Student: What is the target?

Tutor: An antitoxin Xre/MbcA/ParS-like toxin-binding domain-containing protein from Chitinophaga cymbidii, possibly just one domain of it.

Student: Here is its sequence: MEILNHVDKRISKDQLVELKDVICLSYQEIAELLDLTDRTLYLKKSGEVFSVSVSDHLYSLAYLYSSVYRAFMNKARADKWMRRPSKAFRNKTPLALCNTNIGMLAVEEELKRLKMGIY

And here is the starting nanobody: QVQLVESGGGLVQAGGSLRLSCAASGFTISEYETWWYRQAPGKEREWVAAIYGDDDSTWYADSVKGRFTISRDNAKNTVYLQMNSLKPEDTAVYYCNVFNVSREKNLNIYWGQGTQVTVSA

Modelled complex:
């Protein structure tokens, strides 16, 4: 919605639902990343917006996934990579690190290393 | 009003071709990443192809690589999916989606309503 983009840059419930479907997350998974319950997230009504802090987290997550998709040139392999435990992350998945900004930066740095190896 | 309209679906015999269109209004499609998905009855929606707005790079799912080509006509504000060498397993509802996320904290995601493609043996 154009008005939301001009007012406070907050993410609506509807935008969250569209984002989670694009990046293939369940309500439970995206709620965990936001430190919310899946019930709280599910019960939020159409048109309601999240706090600035939660909205900023969602923007960062979306931006990271866009970078991952571009790096893999294949959405299915990119989605699989986000869910594969690796030694680089002490056997956590890249997705598991996305609950913090520092974790998302670590995922981005590992992505850069993979791009250099792929070339 | 922001709108995406898919068209070009239909019934075609195996080995045939179709071109799908995703026409945008209310925004400039070249500023967005445009993605094609498809969903067959009883199956999960799967990604098919993408074209990125900033460098026009294109990506394809393994199942369609070499047979499908995504392209964009900026003058018509439209993205196309050229589908050649169609197989019965390509039968699905095809959806276009645009995705834009920016450092200025924009997050815009829009879906079309879909167009049916049916490939007979």
């Amino acid at each position: 919605m154009e008005i939301l983009n001009h007012v406070d840059k907050r993410i609506s419930k509807d935008q969250l639902v569209e984002l989670k479907d694009v990046i293939c997350l369940s309500y439970q998974e995206i709620a965990e990343l936001l430190d919310l319950t899946d019930r709280t997230l599910y019960l939020k009504k159409s048109g309601e917006v999240f706090s600035v802090s939660v909205s900023d987290h969602l923007y960062s997550l979306a931006y990271l996934y866009s970078s991952v998709y571009r790096a893999f040139m294949n959405k299915a392999r990119a989605d699989k990579w986000m869910r594969r435990p690796s030694k680089a992350f002490r056997n956590k998945t890249p997705l598991a690190l996305c609950n913090t900004n520092i974790g998302m930066l670590a995922v981005e740095e590992e992505l850069k290393r993979l791009k250099m190896g792929i070339y | 009003q922001v709108q995406l309209v898919e068209s070009g679906g239909g019934l075609v015999q195996a080995g045939g071709s179709l071109r799908l269109s995703c026409a945008a209004s209310g925004f400039t499609i070249s500023e967005y990443e445009t993605w094609w998905y498809r969903q067959a009855p009883g199956k999960e929606r799967e990604w098919v192809a993408a074209i990125y707005g900033d460098d026009d790079s294109t990506w394809y799912a393994d199942s369609v690589k070499g047979r499908f080509t995504i392209s964009r006509d900026n003058a018509k504000n439209t993205v196309y999916l050229q589908m050649n060498s169609l197989k019965p397993e390509d039968t699905a509802v095809y959806y276009c989606n645009v995705f834009n996320v920016s450092r200025e904290k924009n997050l815009n995601i829009y879906w079309g309503q879909g167009t049916q493609v049916t490939v007979s043996a």

Where is the site?

Tutor: On a mostly helical surface that includes the target's L19, V22, D56, Y59, Y63, Y69, R70, M73 and K75. Numbering is sequential along each chain, with no antibody scheme. None of these binders has been made or tested, so structures and binding effects alike are predictions.

Student: Would I regret ordering W59Y/R103D?

Tutor: Probably; predicted binding gets worse. In CDR2, the tyrosine still lies against target M73. In CDR3, the aspartate keeps arginine's hydrogen bond to target Y63 but loses its packing there. Both side chains are smaller and may cover less surface, but either edit could be responsible.

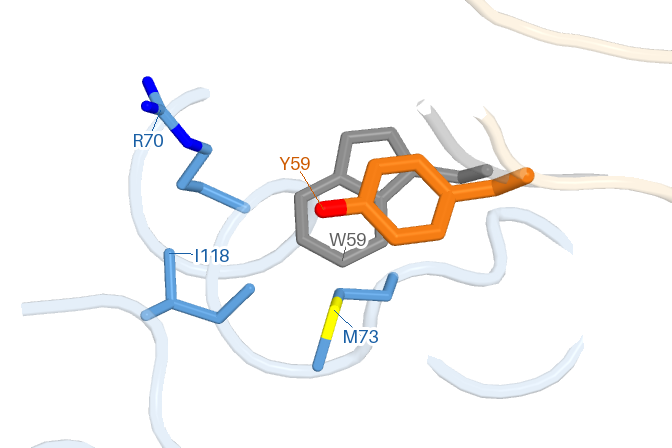
W59Y near target R70 and M73, with the old side chain gray, the new one orange and target residues blue. These views use one predicted model apiece and draw its polar contacts as dashes; the text goes by what most predictions agree on, which may be fewer bonds.

Student: Is complex formation favoured or disfavoured by S57A/L107T?

Tutor: Strongly disfavoured, with no reliable pose predicted. Binder S57 in CDR2 has no lasting contact, whereas L107 in CDR3 rests against target L19 and Y59 and hydrogen-bonds through its backbone to target Q15. Shorter, more polar threonine is the likelier culprit, though that is an inference.

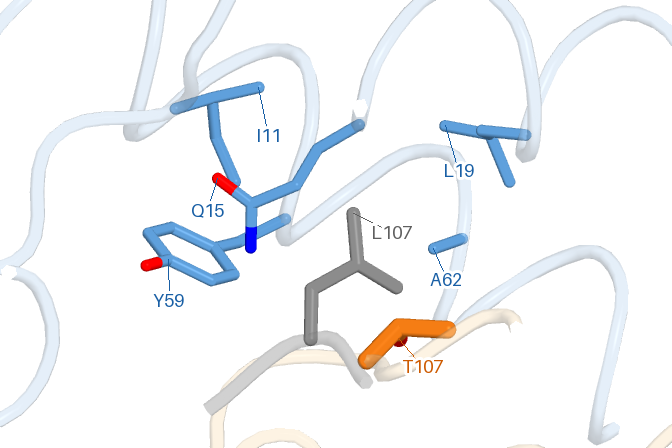
L107T laid onto the earlier design's pose, near target Q15, L19 and Y59.

Student: Does W59I alone improve binding?

Tutor: No, it makes predicted binding worse. Isoleucine still touches target M73, while binder W111 loses its hydrogen bond to target E18. Hydrophobicity alone seems insufficient here; tryptophan's broad ring may seat the binder better.

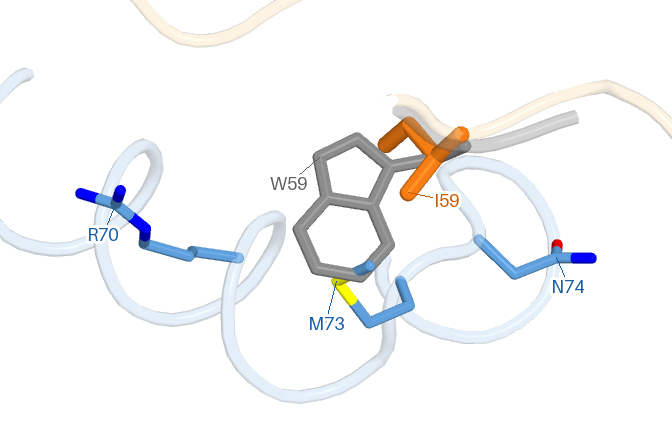
W59I near target R70, M73 and N74.

Student: Is Y52M a gain or a loss?

Tutor: A predicted gain, and it becomes the working design. This CDR2 tyrosine lies against target R70 and hydrogen-bonds to its backbone; methionine only grazes it. Binder D55 also loses its salt bridge to that arginine. The contacts don't explain the gain, though a flexible chain may fit more easily than a ring.

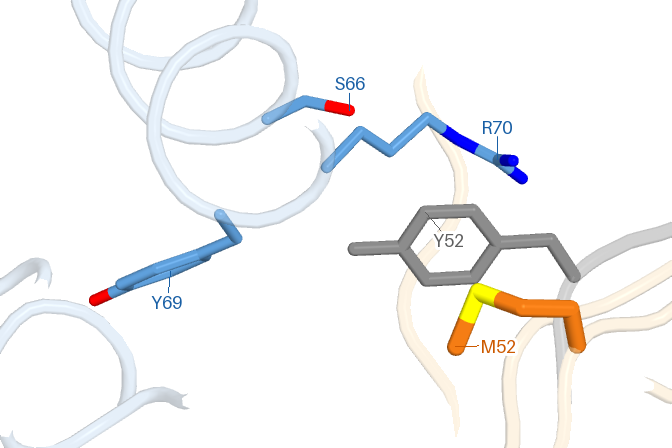
Y52M near target S66, Y69 and R70.

Student: Would I regret V101M/L107Q?

Tutor: Very probably; predicted binding is far worse, and no dependable pose emerges. In the working design's CDR3, V101 nestles against target Y59, A62 and Y63, and L107 against target I11 and A62. Methionine may crowd the first spot, or polar glutamine may suit the second poorly.

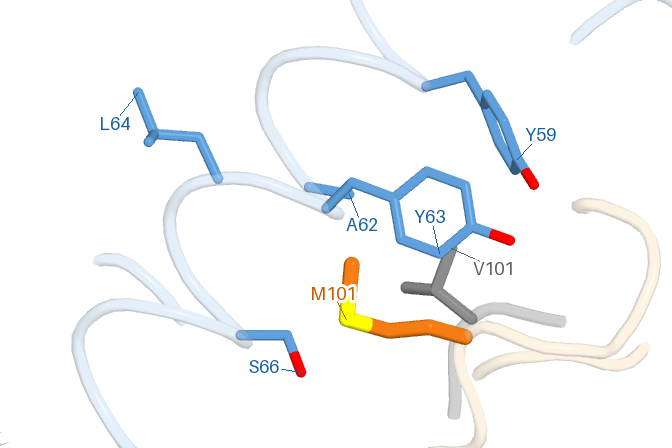
V101M laid onto the earlier design's pose, near target Y59, A62 and Y63.

Student: Does E33L/S102R favour complex formation?

Tutor: It strongly disfavours it in the model. Binder E33 in CDR1 loses its salt bridge to target R70, and position 102 in CDR3 loses its backbone hydrogen bond to target Y59. Neither new residue finds a steady partner, and new contacts elsewhere apparently don't compensate. Either loss could matter.

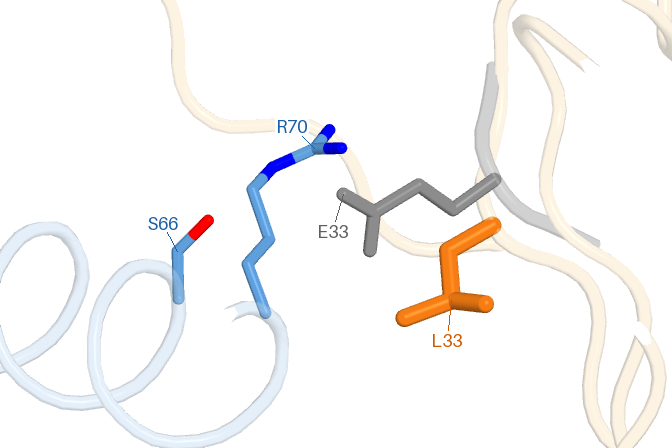
E33L near target S66 and R70.

Student: Does W59L/N97Y improve binding?

Tutor: No, predicted binding is far worse, and the pose is uncertain. Binder W59 now spans target Y69, R70 and M73, a stretch leucine would struggle to cover. Binder N97 in CDR3 only brushes target V22, and tyrosine may not fit there. The first explanation agrees with W59I but isn't isolated here.

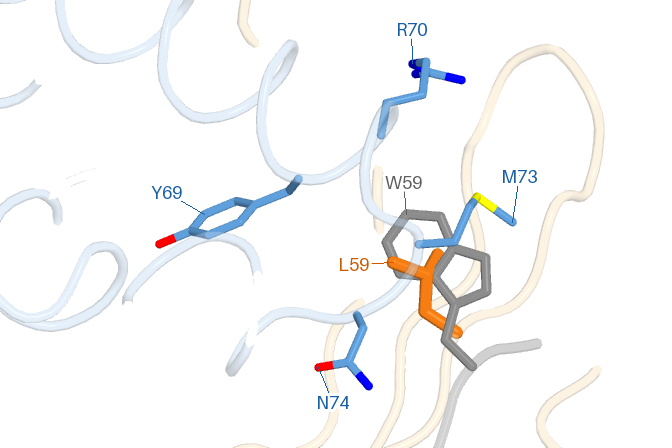
W59L near target Y69, R70 and M73.

Student: Is M52F a gain or a loss?

Tutor: A predicted loss. Phenylalanine packs against target R70 more fully than methionine does, so more contact need not mean a better design. Since methionine also beats tyrosine, I infer that a rigid ring suits this position less well.

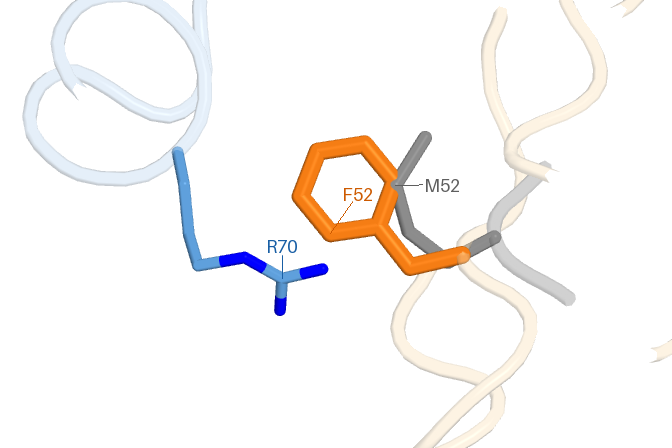
M52F beside target R70.

Student: Is R103I something I'd regret?

Tutor: Not really; predicted binding is about unchanged. Arginine skims target Y59 and Y63, while isoleucine skims only Y59, and binder E33 gains a hydrogen bond to target S66. The positive charge seems dispensable, but the working design keeps R103.

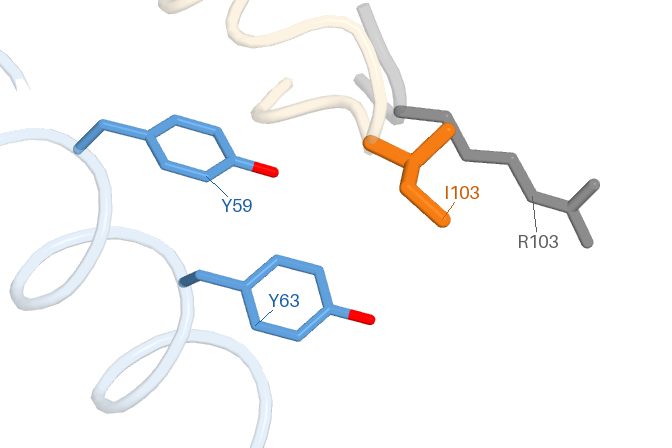
R103I near target Y59 and Y63.

Student: Is the complex favoured or disfavoured by F99M/L107H?

Tutor: Heavily disfavoured, with no trustworthy pose computed. Binder F99 in CDR3 sits against target V22 and S66, and L107 against target I11 and A62. Losing the ring at one position or adding polarity at the other could disturb this largely nonpolar packing.

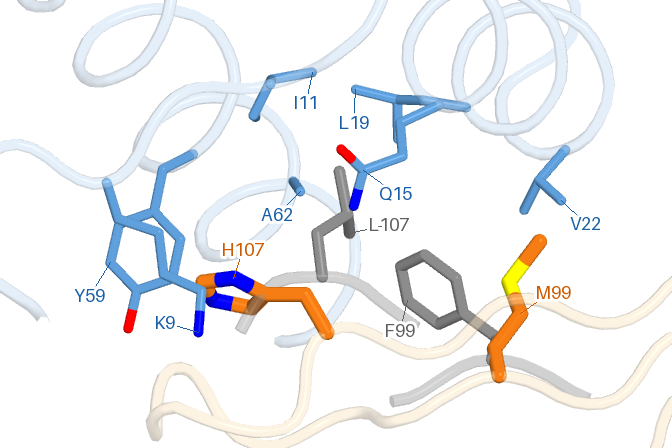
F99M/L107H laid onto the earlier design's pose, near target I11, V22 and A62.

Student: Does E33D/K105R improve binding?

Tutor: Yes, by prediction, and both edits join the working design. Aspartate keeps the salt bridge to target R70. In CDR3, arginine keeps lysine's salt bridge to target D56 and its packing and backbone hydrogen bond with target Y59, and also reaches target H6. Preserving the charges while adjusting their reach may help, but neither edit earns the credit alone.

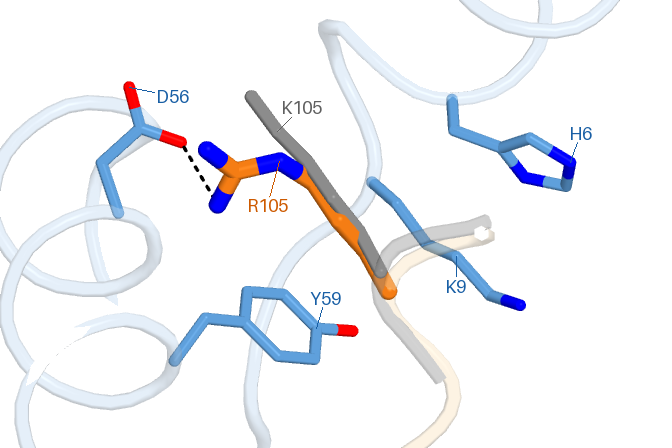
K105R near target H6, D56 and Y59.

Student: Gain or loss for D54T/V101I?

Tutor: A predicted wash, so neither is kept. Position 54 in CDR2 gives up its salt bridge to target R70, while isoleucine adds target Y59 to valine's contacts with A62 and Y63. The effects may cancel, or both may be small.

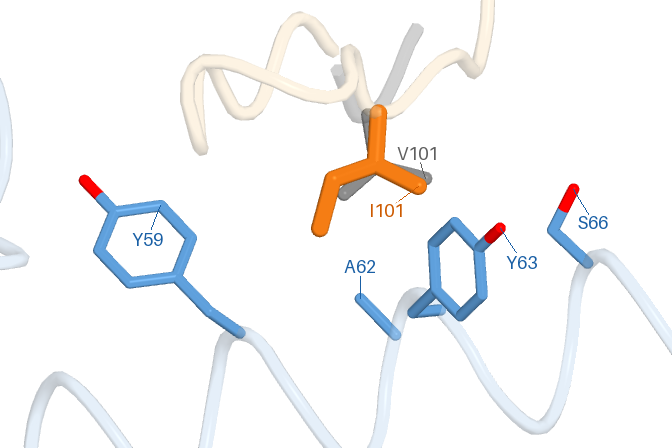
V101I near target Y59, A62 and Y63.

Student: Would I regret ordering D54E/N100S?

Tutor: No, predicted binding improves, and both are carried forward. The longer glutamate retains the salt bridge to target R70; position 100 in CDR3 has no stable contact before or after. Binder F99 gains packing against target L19, V22 and Y69, while E104 lets go of target H6 and L107 eases off target I11. The loop may settle better, through either edit.

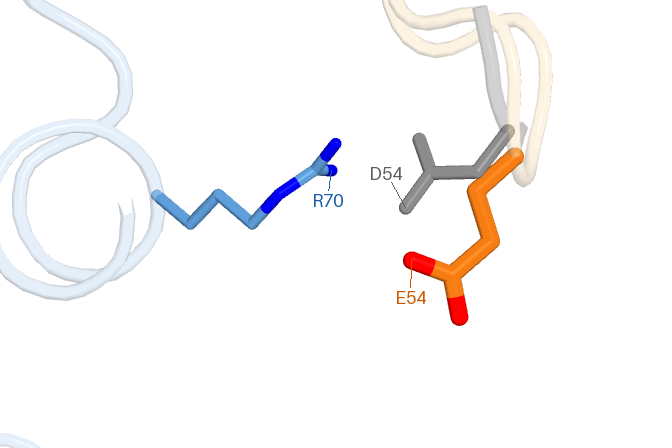
D54E beside target R70.

Student: Is complex formation favoured by N97D/N106K?

Tutor: It is strongly disfavoured, and the model finds no convincing pose. These CDR3 asparagines make only glancing contact, N97 with target V22 and N106 with target K9 and Y59. Perhaps an acid sits badly beside valine, or the new lysine repels target K9, but such light contacts don't settle it.

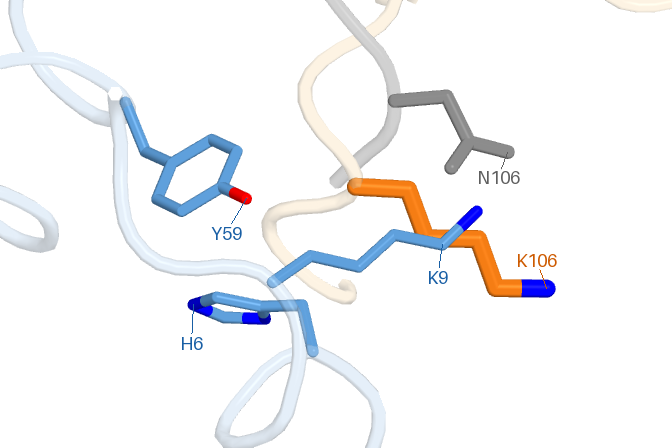
N106K near target H6, K9 and Y59.

Student: Does D33M/L107M improve binding?

Tutor: No, it makes predicted binding far worse. Position 33 trades its salt bridge with target R70 for packing against target S66. Methionine at 107 presses closer than leucine to target I11 and Q15, but binder W59 slips off target Y69 and R70, and framework D62 loses its salt bridge to target R77. The missing acid is a plausible cause, as with E33L, but again it has a companion edit.

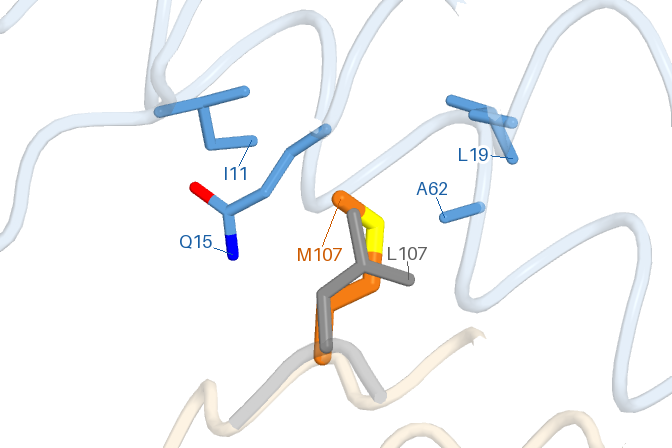
L107M near target I11, Q15 and A62.

Student: Is M52F/R105S a gain or a loss?

Tutor: A large predicted loss. Position 52 shifts from target R70 to M73. Serine at 105 still touches target Y59 but cannot form arginine's salt bridge with target D56. Binder W59 and F99 also leave target Y69. M52F alone is unfavourable in an earlier background, and losing the charge pair probably adds to that.

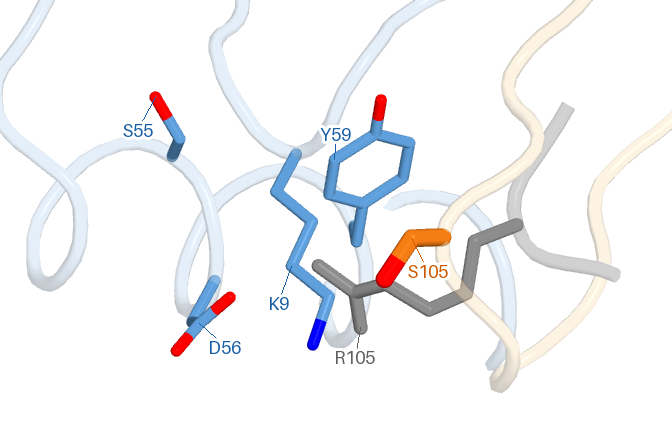
R105S near target K9, D56 and Y59.

Student: Would I regret L107A?

Tutor: Very probably; predicted binding is far worse. Leucine only lightly touches target I11, Q15 and A62. Alanine instead meets target L4, through packing and a backbone-to-backbone hydrogen bond, and binder D62 loses its salt bridge to target R77. This single edit shows that leucine matters more than its light contacts suggest, perhaps by holding CDR3 in place.

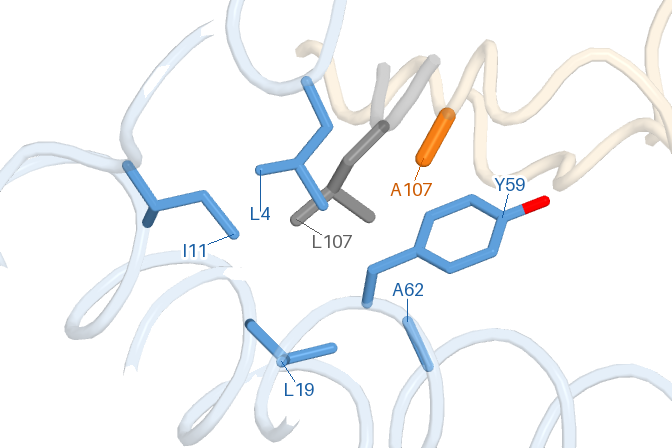
L107A near target L4, I11 and A62.

Student: Which design comes out best overall?

Tutor: The one carrying E33D/Y52M/D54E/N100S/K105R, which is predicted to bind far better than the start and has a confidently modelled interface.

Its sequence is: QVQLVESGGGLVQAGGSLRLSCAASGFTISEYDTWWYRQAPGKEREWVAAIMGEDDSTWYADSVKGRFTISRDNAKNTVYLQMNSLKPEDTAVYYCNVFSVSRERNLNIYWGQGTQVTVSA

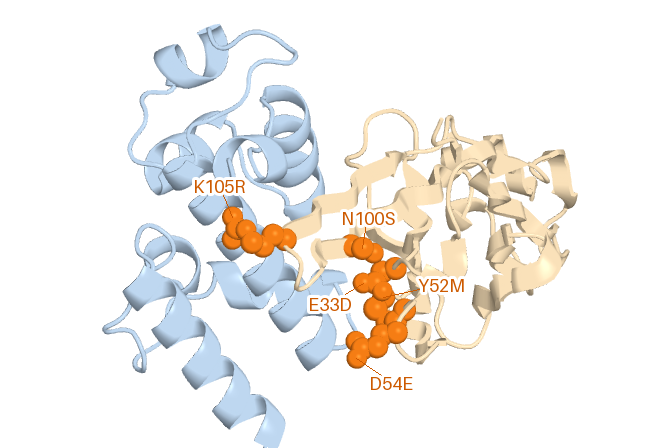
The whole final complex, target pale blue and binder pale orange, with side chains that differ from the start as orange spheres.

Student: So what does this target want from a binder?

Tutor: The predictions favour matched charges around broad hydrophobic packing. Target R70 pairs with acids at binder positions 33 and 54, best as D33 and E54, although the acid at 54 may be dispensable. Target D56 pairs with a long basic side chain, binder R105.

For packing, they favour binder W59 across target Y69, R70 and M73, flexible M52 beside target R70, and leucine at binder 107. The best design also sets F99 against target L19, V22 and Y69, and compact V101 against target Y59, A62 and Y63, though neither position is varied alone. Its W35, Y37 and W47 surround target K75, and its D62 pairs with target R77; these are never edited. Binder position 103 tolerates isoleucine.

The clearest things to avoid in the binder are a ring at 52, shrinking W59 and replacing L107. Removing the charge at 33 or 105, or adding bulk or charge at 97, also looks risky, though that evidence comes only from paired edits.